Antibody changes at the surface of a Nitrospirota toxin

The surface that the antibody covered on this Nitrospirota toxin ran from a helix rich in charged residues, across strands bearing hydrophobic side chains, to the neighboring loops. The binder was an antibody Fv, and the toxin sequence may represent just one domain. All structures and binding outcomes here are computational predictions, and none came from an assay.

Target sequence: MVVNWDNDKNLQLKKERDITFEQVLIAIETGGLLDILDHPSKEGYPDQVVFLVRVNDYVYAVPTVIKKEEFFLKTIYPSRKYTDLYLPGNRRKKYED

Starting antibody: VH: QVQLVQSGAEVKKPGSSVKVSCKASGGSSDDNVISWVRQAPGQGLEWMGSIDMVFGITNYAQKFQGRVTITADESTSTAYMELSSLRSEDTAVYYCAREKIYSLAHWGQGTLVTVSS VL: DIQMTQSPSSVSASVGDRVTITCRASQGIKNGLNWYQQKPGKAPKLLIYAADSLQSGVPSRFSGSGSGTDFTLTISSLQPEDFATYYCQQSKYFPTFGQGTKVEIK

The two are predicted to dock like this:
């Protein structure tokens, strides 16, 4: 199984969010894959899932298209819901009102 | 060309809910995220939350967690923001904005929600 | 969440002046910083993304700089149409805005 992504998207993620698909892949390979969620509309998008991946102090949602031989990573979002769920002690940073 | 058109102004009583719509047209299939940002009179911008309209992934600002629900109907390219348990301090202009390259590049015209008792 | 603090709160300047607005993040955000302009009664307009990248259609007198925690928006020669409030916003994590800087033309 090959993991791929769009290189231009990866550069944009690095620049704007300081996160890359390489970091996600390393996290998956080192025990950071926490869950795989089905697409909310599975009948219409049976090949689409969301990886929940811990990278440092955050859990990220990684929309992914699955084909026979390939996981294609689409983008990377930080997830407040799953960061709070999986990392409650690490996410007790003070927030502004 | 990307355009975001929001529903009209609303006047609400404290304790009620409001649901604002945001219809998106144009744009790229790779830019699926709509954010909601509000601005109280004379105040700054405040991010409320966002939704990926294709994957349904939502994020909410901690201040609004439990009171805000953001949904989307991909078939009509419309996002919705519902804010419950309204208070007078929720009086604000509510904007939707479409992300491009993780910035808020395109904004709706704004929807004034007035909460008066 | 990451707090964004802008300085100054307001500035009064003449046409042709160089205006500098600063924004500080409460923790490192590398280059994940955007700048917006908002005129009264209008939606915000994106000026700068990724700290220093100029949005299409934005005049070249606007520039952004900085990385990590300290960022600057510069208007090299202030024009009458630049009367507005300016906001920074970090995009690295869950978006947060600075409190705004009002630029007034003398």
């Amino acid at each position: 199984m090959v993991v791929n992504w769009d290189n231009d998207k990866n550069l944009q993620l690095k620049k704007e969010r300081d996160i890359t698909f390489e970091q996600v892949l390393i996290a998956i390979e080192t025990g950071g894959l926490l869950d795989i969620l089905d697409h909310p509309s599975k009948e219409g998008y049976p090949d689409q899932v969301v990886f929940l991946v811990r990278v440092n102090d955050y859990v990220y949602a990684v929309p992914t298209v699955i084909k026979k031989e390939e996981f294609f990573l689409k983008t990377i979002y930080p997830s407040r819901k799953y960061t709070d769920l999986y990392l409650p002690g690490n996410r007790r940073k003070k927030y502004e009102d | 060309q990307v355009q975001l058109v929001q529903s009209g102004a609303e006047v609400k009583k404290p304790g009620s809910s409001v649901k604002v719509s945001c219809k998106a047209s144009g744009g790229s299939s790779d830019d699926n995220v709509i954010s909601w940002v509000r601005q109280a009179p004379g105040q700054g911008l405040e991010w409320m939350g966002s939704i990926d309209m294709v994957f349904g992934i939502t994020n909410y600002a901690q201040k609004f967690q439990g009171r805000v629900t953001i949904t989307a109907d991909e078939s009509t390219s419309t996002a919705y923001m519902e804010l419950s348990s309204l208070r007078s301090e929720d009086t604000a202009v509510y904007y939707c904005a479409r992300e491009k390259i993780y910035s808020l590049a395109h904004w709706g015209q704004g929807t004034l929600v007035t909460v008066s008792s | 969440d990451i707090q964004m603090t802008q300085s100054p709160s307001s500035v009064s300047a003449s046409v042709g002046d160089r205006v500098t607005i600063t924004c500080r993040a409460s923790q490192g955000i590398k280059n994940g910083l955007n700048w917006y302009q908002q005129k009264p009664g209008k939606a915000p307009k994106l000026l700068i993304y990724a700290a220093d990248s100029l949005q299409s259609g934005v005049p070249s007198r606007f520039s952004g700089s900085g990385s990590g925690t300290d960022f600057t928006l510069t208007i090299s020669s202030l024009q009458p149409e630049d009367f507005a409030t300016y906001y920074c916003q970090q995009s690295k994590y869950f978006p947060t805005f600075g409190q705004g800087t009002k630029v007034e033309i003398k």

H: and L: mark the heavy and light chains, and residues without a prefix belong to the toxin. Numbering is sequential along each chain. At the start, CDR-H2 lay against Val50, Pro63 and Tyr77, while CDR-H3 and the light-chain loops gathered around the stretch from Gln12 to Asp18. Each variant was made from, and compared with, the best design so far, called the working design.

The first variant changed L:phenylalanine 94 to tryptophan and was much less likely to bind, by the model. In CDR-L3, the phenylalanine had rested against Tyr58, Pro78, Ser79 and Arg80. The variant could not be placed reliably on the toxin, so its contacts were unknown. The larger ring may have been too bulky for that space, and the change was dropped.

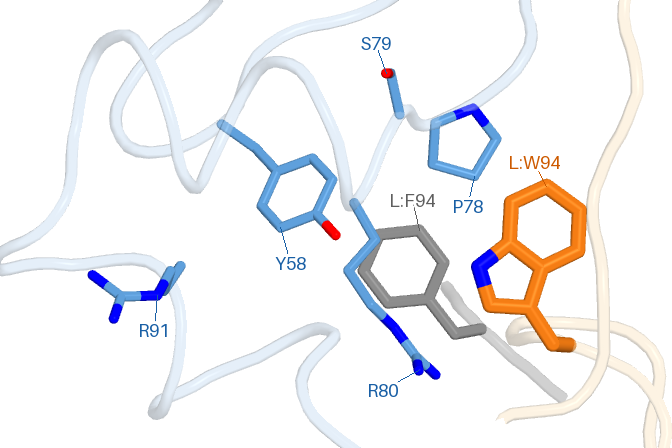
L:phenylalanine 94 to tryptophan near Tyr58, Pro78, Ser79 and Arg80, with the old side chain gray, the new one orange and target residues blue. Dashes in these pictures mark polar contacts in a single prediction; the description keeps to bonds found in a majority of the models.

Changing H:valine 54 to leucine together with H:tyrosine 102 to lysine made binding far less likely in the model. H:Val54 in CDR-H2 had formed a backbone hydrogen bond with His39. H:Tyr102 in CDR-H3 had lain along Gln12, Leu13, Glu16 and Arg17 and hydrogen-bonded to Thr75. No dependable complex emerged. Replacing a broad ring with a flexible, charged chain was a plausible cause, but the effects could not be separated, and neither change was kept.

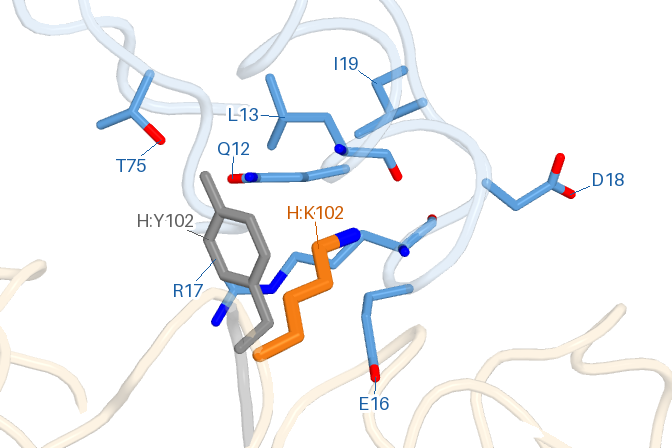
H:tyrosine 102 to lysine, laid onto the earlier design's pose, near Gln12, Leu13, Glu16, Arg17 and Thr75.

The next variant changed H:isoleucine 101 to aspartate and H:tyrosine 102 to phenylalanine, and the model judged it more likely to bind. H:Asp101 hydrogen-bonded to Gln12, which the isoleucine had simply leaned against. H:Phe102 kept the ring's helix contacts but gave up the bond to Thr75. Elsewhere, L:Asn31 gained a backbone bond to Lys15, while L:Ala50 and L:Ser53 lost hydrogen bonds to the helix. This comparison could not apportion the credit, and both changes entered the working design.

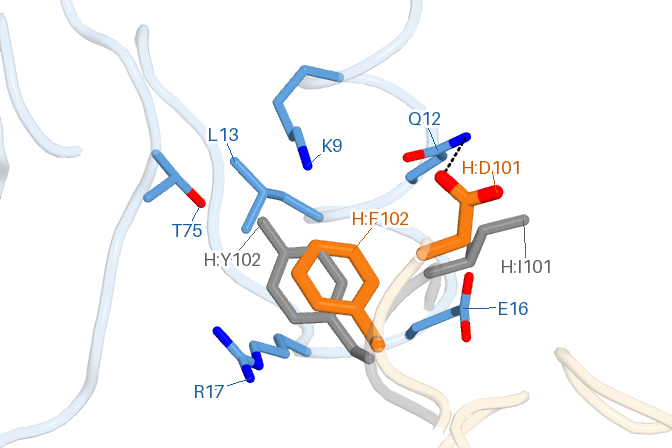
H:isoleucine 101 to aspartate and H:tyrosine 102 to phenylalanine beside Gln12, Leu13, Glu16, Arg17 and Thr75.

With L:phenylalanine 94 changed to histidine, the antibody was predicted to be less likely to bind. The phenylalanine had sat against Pro78, Ser79 and Arg80, whereas histidine only grazed Pro78 and Arg80. H:Asn59 also lost its bond to the Pro78 backbone, although L:Ala50 and L:Ser91 gained bonds to Glu16. The smaller, more polar ring probably filled the site less well, so phenylalanine stayed.

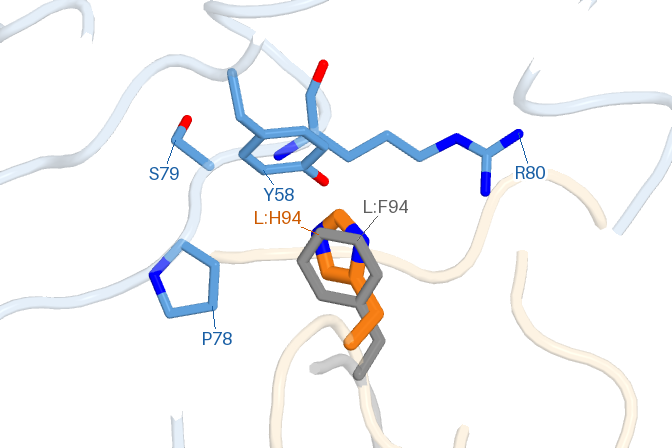
L:phenylalanine 94 to histidine among Tyr58, Pro78, Ser79 and Arg80.

Changing L:asparagine 31 to tryptophan raised the modelled likelihood of binding. Both residues at this CDR-L1 position touched Lys15 and made a backbone-to-backbone hydrogen bond with it, so the contacts alone did not explain the gain. A broad indole ring may cover the long hydrocarbon stem of a lysine better than a small amide does. L:Trp31 joined the working design.

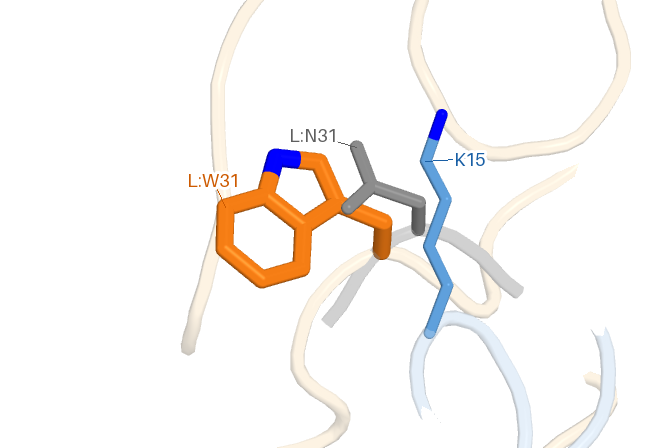
L:asparagine 31 to tryptophan next to Lys15.

A variant with L:glycine 32 changed to tyrosine and L:aspartate 52 to asparagine was much less likely to bind, according to the model. The glycine in CDR-L1 had been just within reach of Lys15 and Glu16, and the aspartate in CDR-L2 had formed a salt bridge with Lys15. The new complex was too uncertain to interpret. A ring in place of glycine could have crowded the helix, and the lost charge could also have mattered. Both changes were discarded.

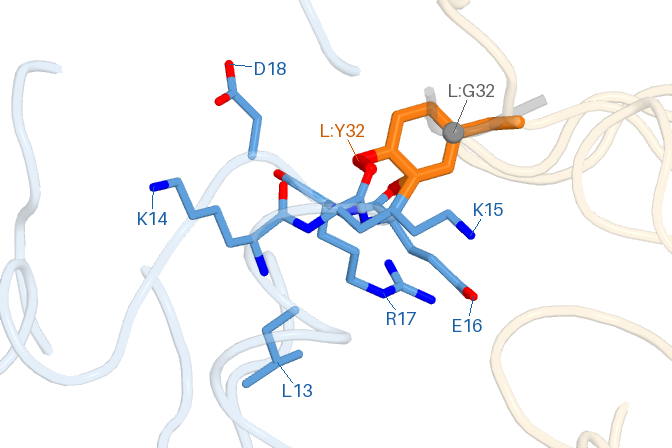
L:glycine 32 to tyrosine near Lys15, Glu16 and Arg17.

When L:tyrosine 93 was changed to tryptophan, the model found binding more likely. The tyrosine in CDR-L3 had touched only Tyr58, but tryptophan extended across Tyr58, Tyr60 and Pro78. Aromatic rings and proline make good partners for an indole, which probably explained the benefit. H:Phe102 also reached Lys9. The gain came despite several losses, including the L:Asp52 salt bridge to Lys15 and the H:Glu74 bond to Tyr45, and L:Trp93 was carried forward.

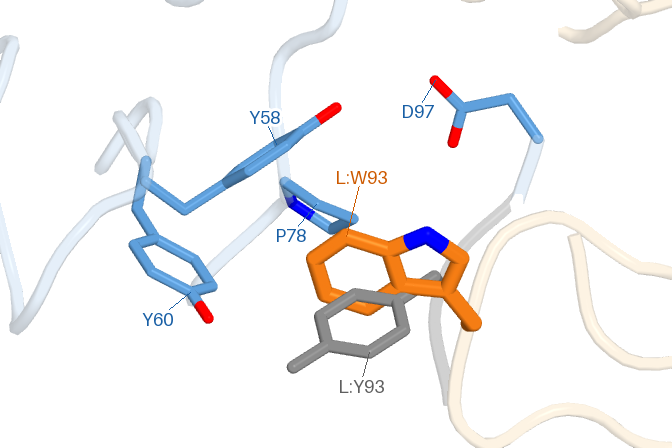
L:tyrosine 93 to tryptophan beside Tyr58, Tyr60 and Pro78.

Changing H:phenylalanine 102 to asparagine along with L:phenylalanine 94 to isoleucine left the antibody far less likely to bind in the prediction. H:Asn102 stayed against Glu16 and Arg17 and hydrogen-bonded to the latter, but no longer reached Lys9, Gln12 or Leu13. L:Ile94 kept Pro78 and Arg80 but lost Tyr58. Several light-chain bonds to the helix also disappeared. Either missing ring could have been responsible, and both phenylalanines were retained.

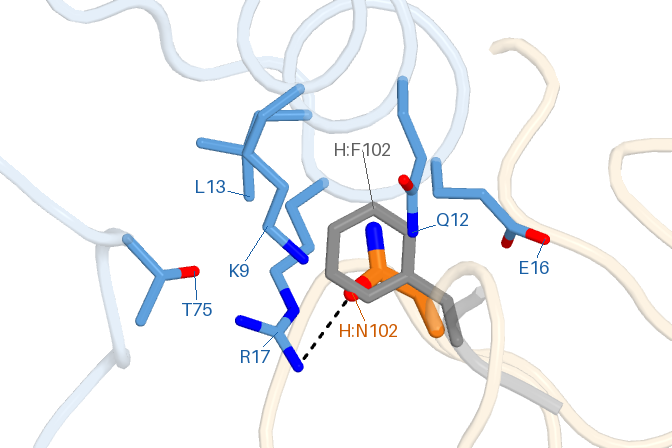
H:phenylalanine 102 to asparagine beside Lys9, Gln12, Leu13, Glu16 and Arg17.

The change of L:lysine 92 to arginine left the modelled likelihood of binding about the same. The lysine in CDR-L3 had rested against Arg17. Arginine kept that contact, added a salt bridge with Asp18, and hydrogen-bonded to Tyr95 and the Arg17 backbone. Such bonds may do little more than replace bonds to water, which could explain the lack of benefit. The working design kept lysine.

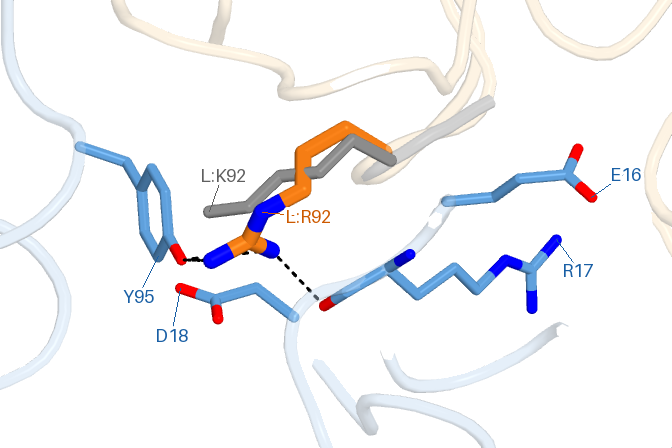
L:lysine 92 to arginine near Arg17, Asp18 and Tyr95.

Changing L:phenylalanine 94 to leucine gave a variant that was less likely to bind, by the model. Like isoleucine, leucine touched Pro78 and Arg80 but fell short of Tyr58. Together with the tryptophan and histidine results, this suggested that the site needed a flat, nonpolar ring of about phenylalanine's size. Leucine was not adopted.

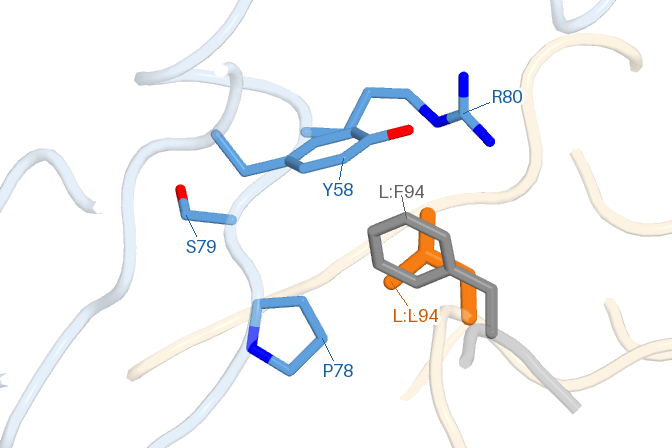
L:phenylalanine 94 to leucine among Tyr58, Pro78, Ser79 and Arg80.

After H:phenylalanine 55 was changed to tyrosine, predicted binding was about as likely as before. The CDR-H2 ring still lay on Gln48, Val50 and Pro63, and it now also touched His39 and hydrogen-bonded to Gln48. H:Glu74 regained its bond to Tyr45. The shared ring seemed to do the useful work, with the hydroxyl merely tolerated, and the change was not kept.

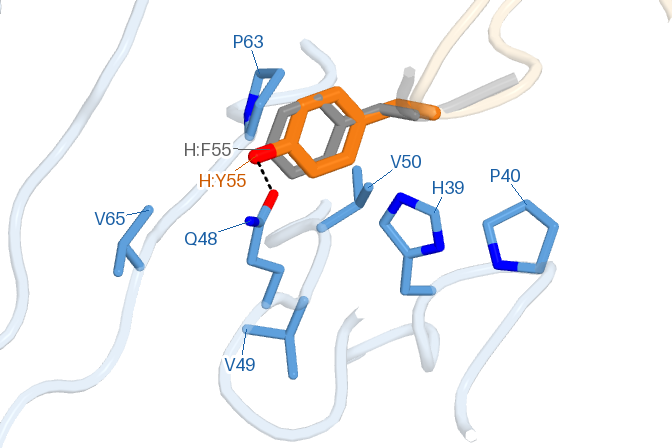
H:phenylalanine 55 to tyrosine near His39, Gln48, Val50 and Pro63.

Changing H:phenylalanine 102 back to tyrosine made the antibody much less likely to bind in the model. The bond to Thr75 returned, but the Lys9 contact vanished, as did bonds from L:Lys30, L:Trp31 and L:Ser91 to the stretch from Lys14 to Arg17. Accommodating the hydroxyl may have shifted the antibody on the helix. This isolated the value of phenylalanine in the working design, where it remained, but left the contribution of H:Asp101 unknown.

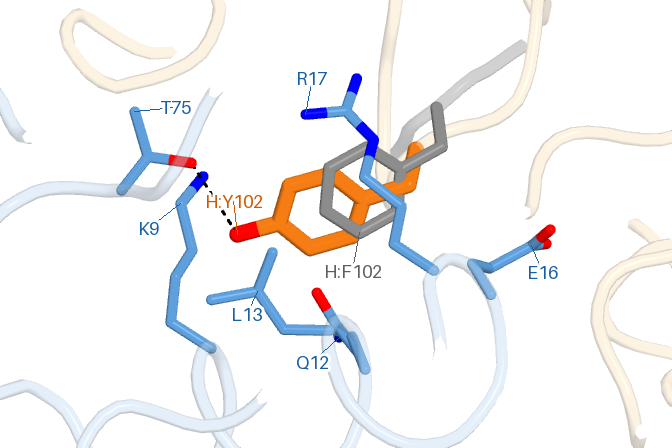
H:phenylalanine 102 to tyrosine beside Lys9, Gln12, Leu13, Glu16, Arg17 and Thr75.

A change of L:lysine 30 to threonine made no clear difference to the predicted likelihood of binding. The lysine in CDR-L1 had formed a salt bridge with Asp18 and a bond to the Lys14 backbone. Threonine still touched Asp18 and bonded to the Lys15 backbone instead. The salt bridge therefore appeared dispensable, though with nothing gained the lysine stayed.

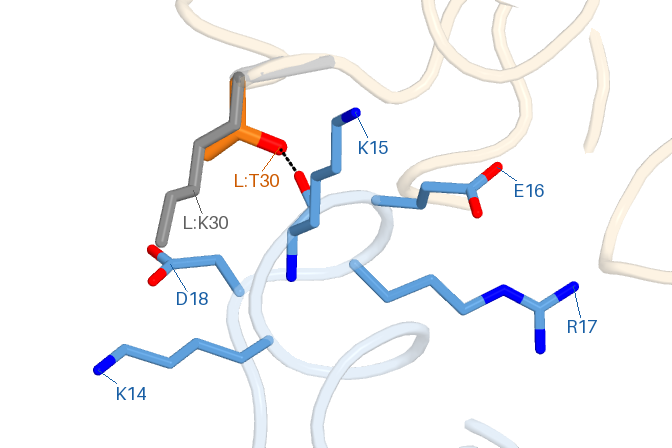
L:lysine 30 to threonine near Lys14, Lys15 and Asp18.

With H:phenylalanine 102 changed to aspartate, the model rated binding far less likely. Aspartate formed a salt bridge with Arg17 and a hydrogen bond to Gln12, but it lost Lys9 and Leu13 and brought its negative charge close to Glu16. H:Asp101, L:Lys30 and L:Trp31 also lost hydrogen bonds. The new polar contacts apparently could not make up for the missing ring and the likely repulsion, and the variant was set aside.

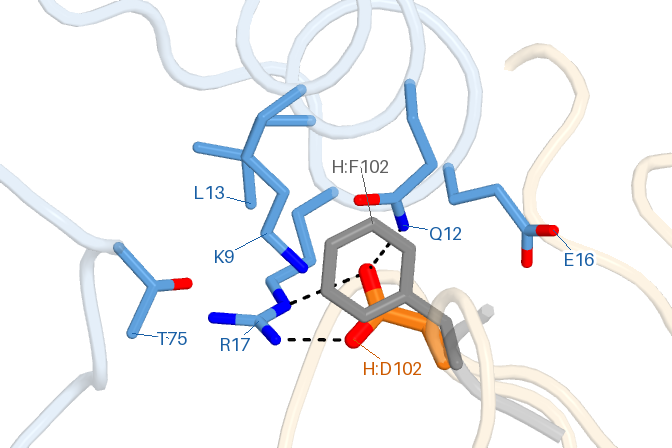
H:phenylalanine 102 to aspartate beside Lys9, Gln12, Leu13, Glu16 and Arg17.

Changing L:aspartate 52 to isoleucine left the antibody about equally likely to bind, by the model. The aspartate had already lost its salt bridge, and both side chains only brushed Lys15. This position seemed peripheral, which hinted that L:Tyr32 had been the larger problem in the earlier pair, although the working design had changed since then. Aspartate was retained.

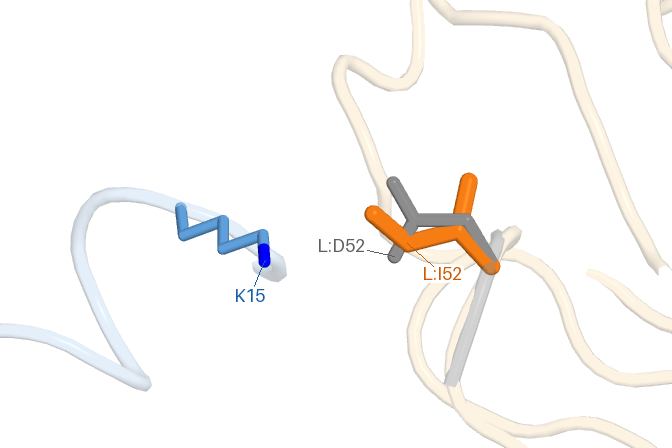
L:aspartate 52 to isoleucine next to Lys15.

Another variant changed H:phenylalanine 102 to leucine and L:glycine 32 to asparagine, and its predicted likelihood of binding fell sharply. The model gave no trustworthy arrangement for the complex. Leucine may have covered less of the helix than the ring had, or asparagine may have crowded Lys15 and Glu16. Neither change was tested alone, and neither was kept.

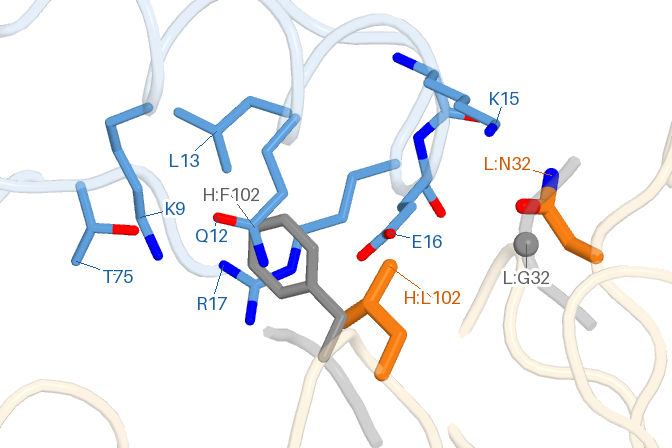
H:phenylalanine 102 to leucine and L:glycine 32 to asparagine near Leu13, Lys15, Glu16 and Arg17.

Combining H:phenylalanine 55 to tyrosine with L:serine 91 to glutamate produced a variant less likely to bind, by the model. H:Tyr55 again added contact with His39 and a bond to Gln48. In CDR-L3, L:Glu91 kept the serine's backbone bond to Arg17 and added a salt bridge with it. Since the tyrosine alone had been neutral, glutamate was the probable cause. Its contacts did not show why, though its charge may have been unwelcome near Glu16. The pair was dropped.

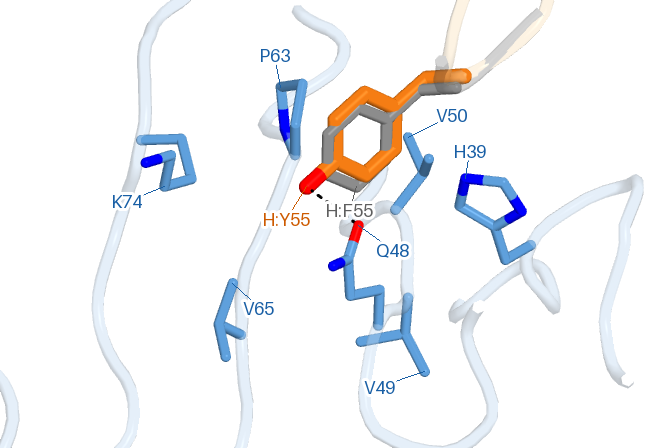
H:phenylalanine 55 to tyrosine near His39, Gln48, Val50 and Pro63.

The best design overall carried H:Asp101, H:Phe102, L:Trp31 and L:Trp93. By the model, it was much more likely to bind than the starting antibody, and its interface was predicted with confidence.

Final antibody: VH: QVQLVQSGAEVKKPGSSVKVSCKASGGSSDDNVISWVRQAPGQGLEWMGSIDMVFGITNYAQKFQGRVTITADESTSTAYMELSSLRSEDTAVYYCAREKDFSLAHWGQGTLVTVSS VL: DIQMTQSPSSVSASVGDRVTITCRASQGIKWGLNWYQQKPGKAPKLLIYAADSLQSGVPSRFSGSGSGTDFTLTISSLQPEDFATYYCQQSKWFPTFGQGTKVEIK

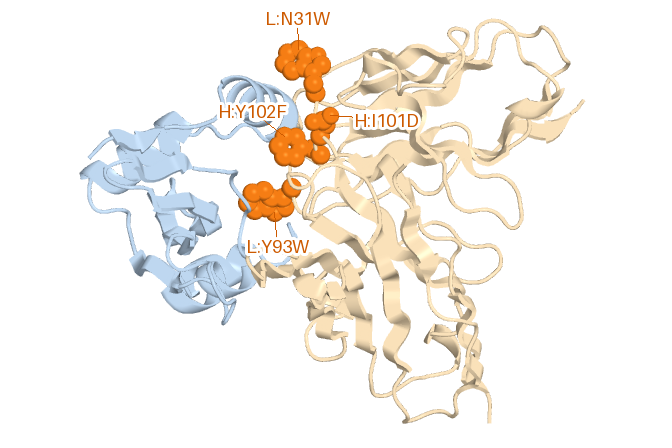
The whole final complex, with the target pale blue, the binder pale orange and side chains that differ from the start shown as orange spheres.

On this toxin, the predictions favored aromatic side chains matched closely to each site. These were phenylalanine at H:102 along the helix from Lys9 to Arg17, phenylalanine at L:94 against Tyr58, Pro78 and Arg80, tryptophan at L:93 over Tyr58, Tyr60 and Pro78, and tryptophan at L:31 beside Lys15. H:Asp101 offered Gln12 a hydrogen bond of unproven value. On the strands, H:55 accepted phenylalanine or tyrosine, while H:Ile57, H:Val33 and H:Asp52 met Tyr77 throughout and were never varied.

The predictions argued against a hydroxyl or negative charge at H:102, against larger, more polar or aliphatic replacements at L:94, and probably against glutamate at L:91. Glycine remained the cautious choice at L:32, although its replacements came only in pairs. The changes made singly at L:30, L:52 and L:92 mattered little, and new salt bridges brought no predicted gain. The model favored fitting the right ring to each patch over adding polar contacts.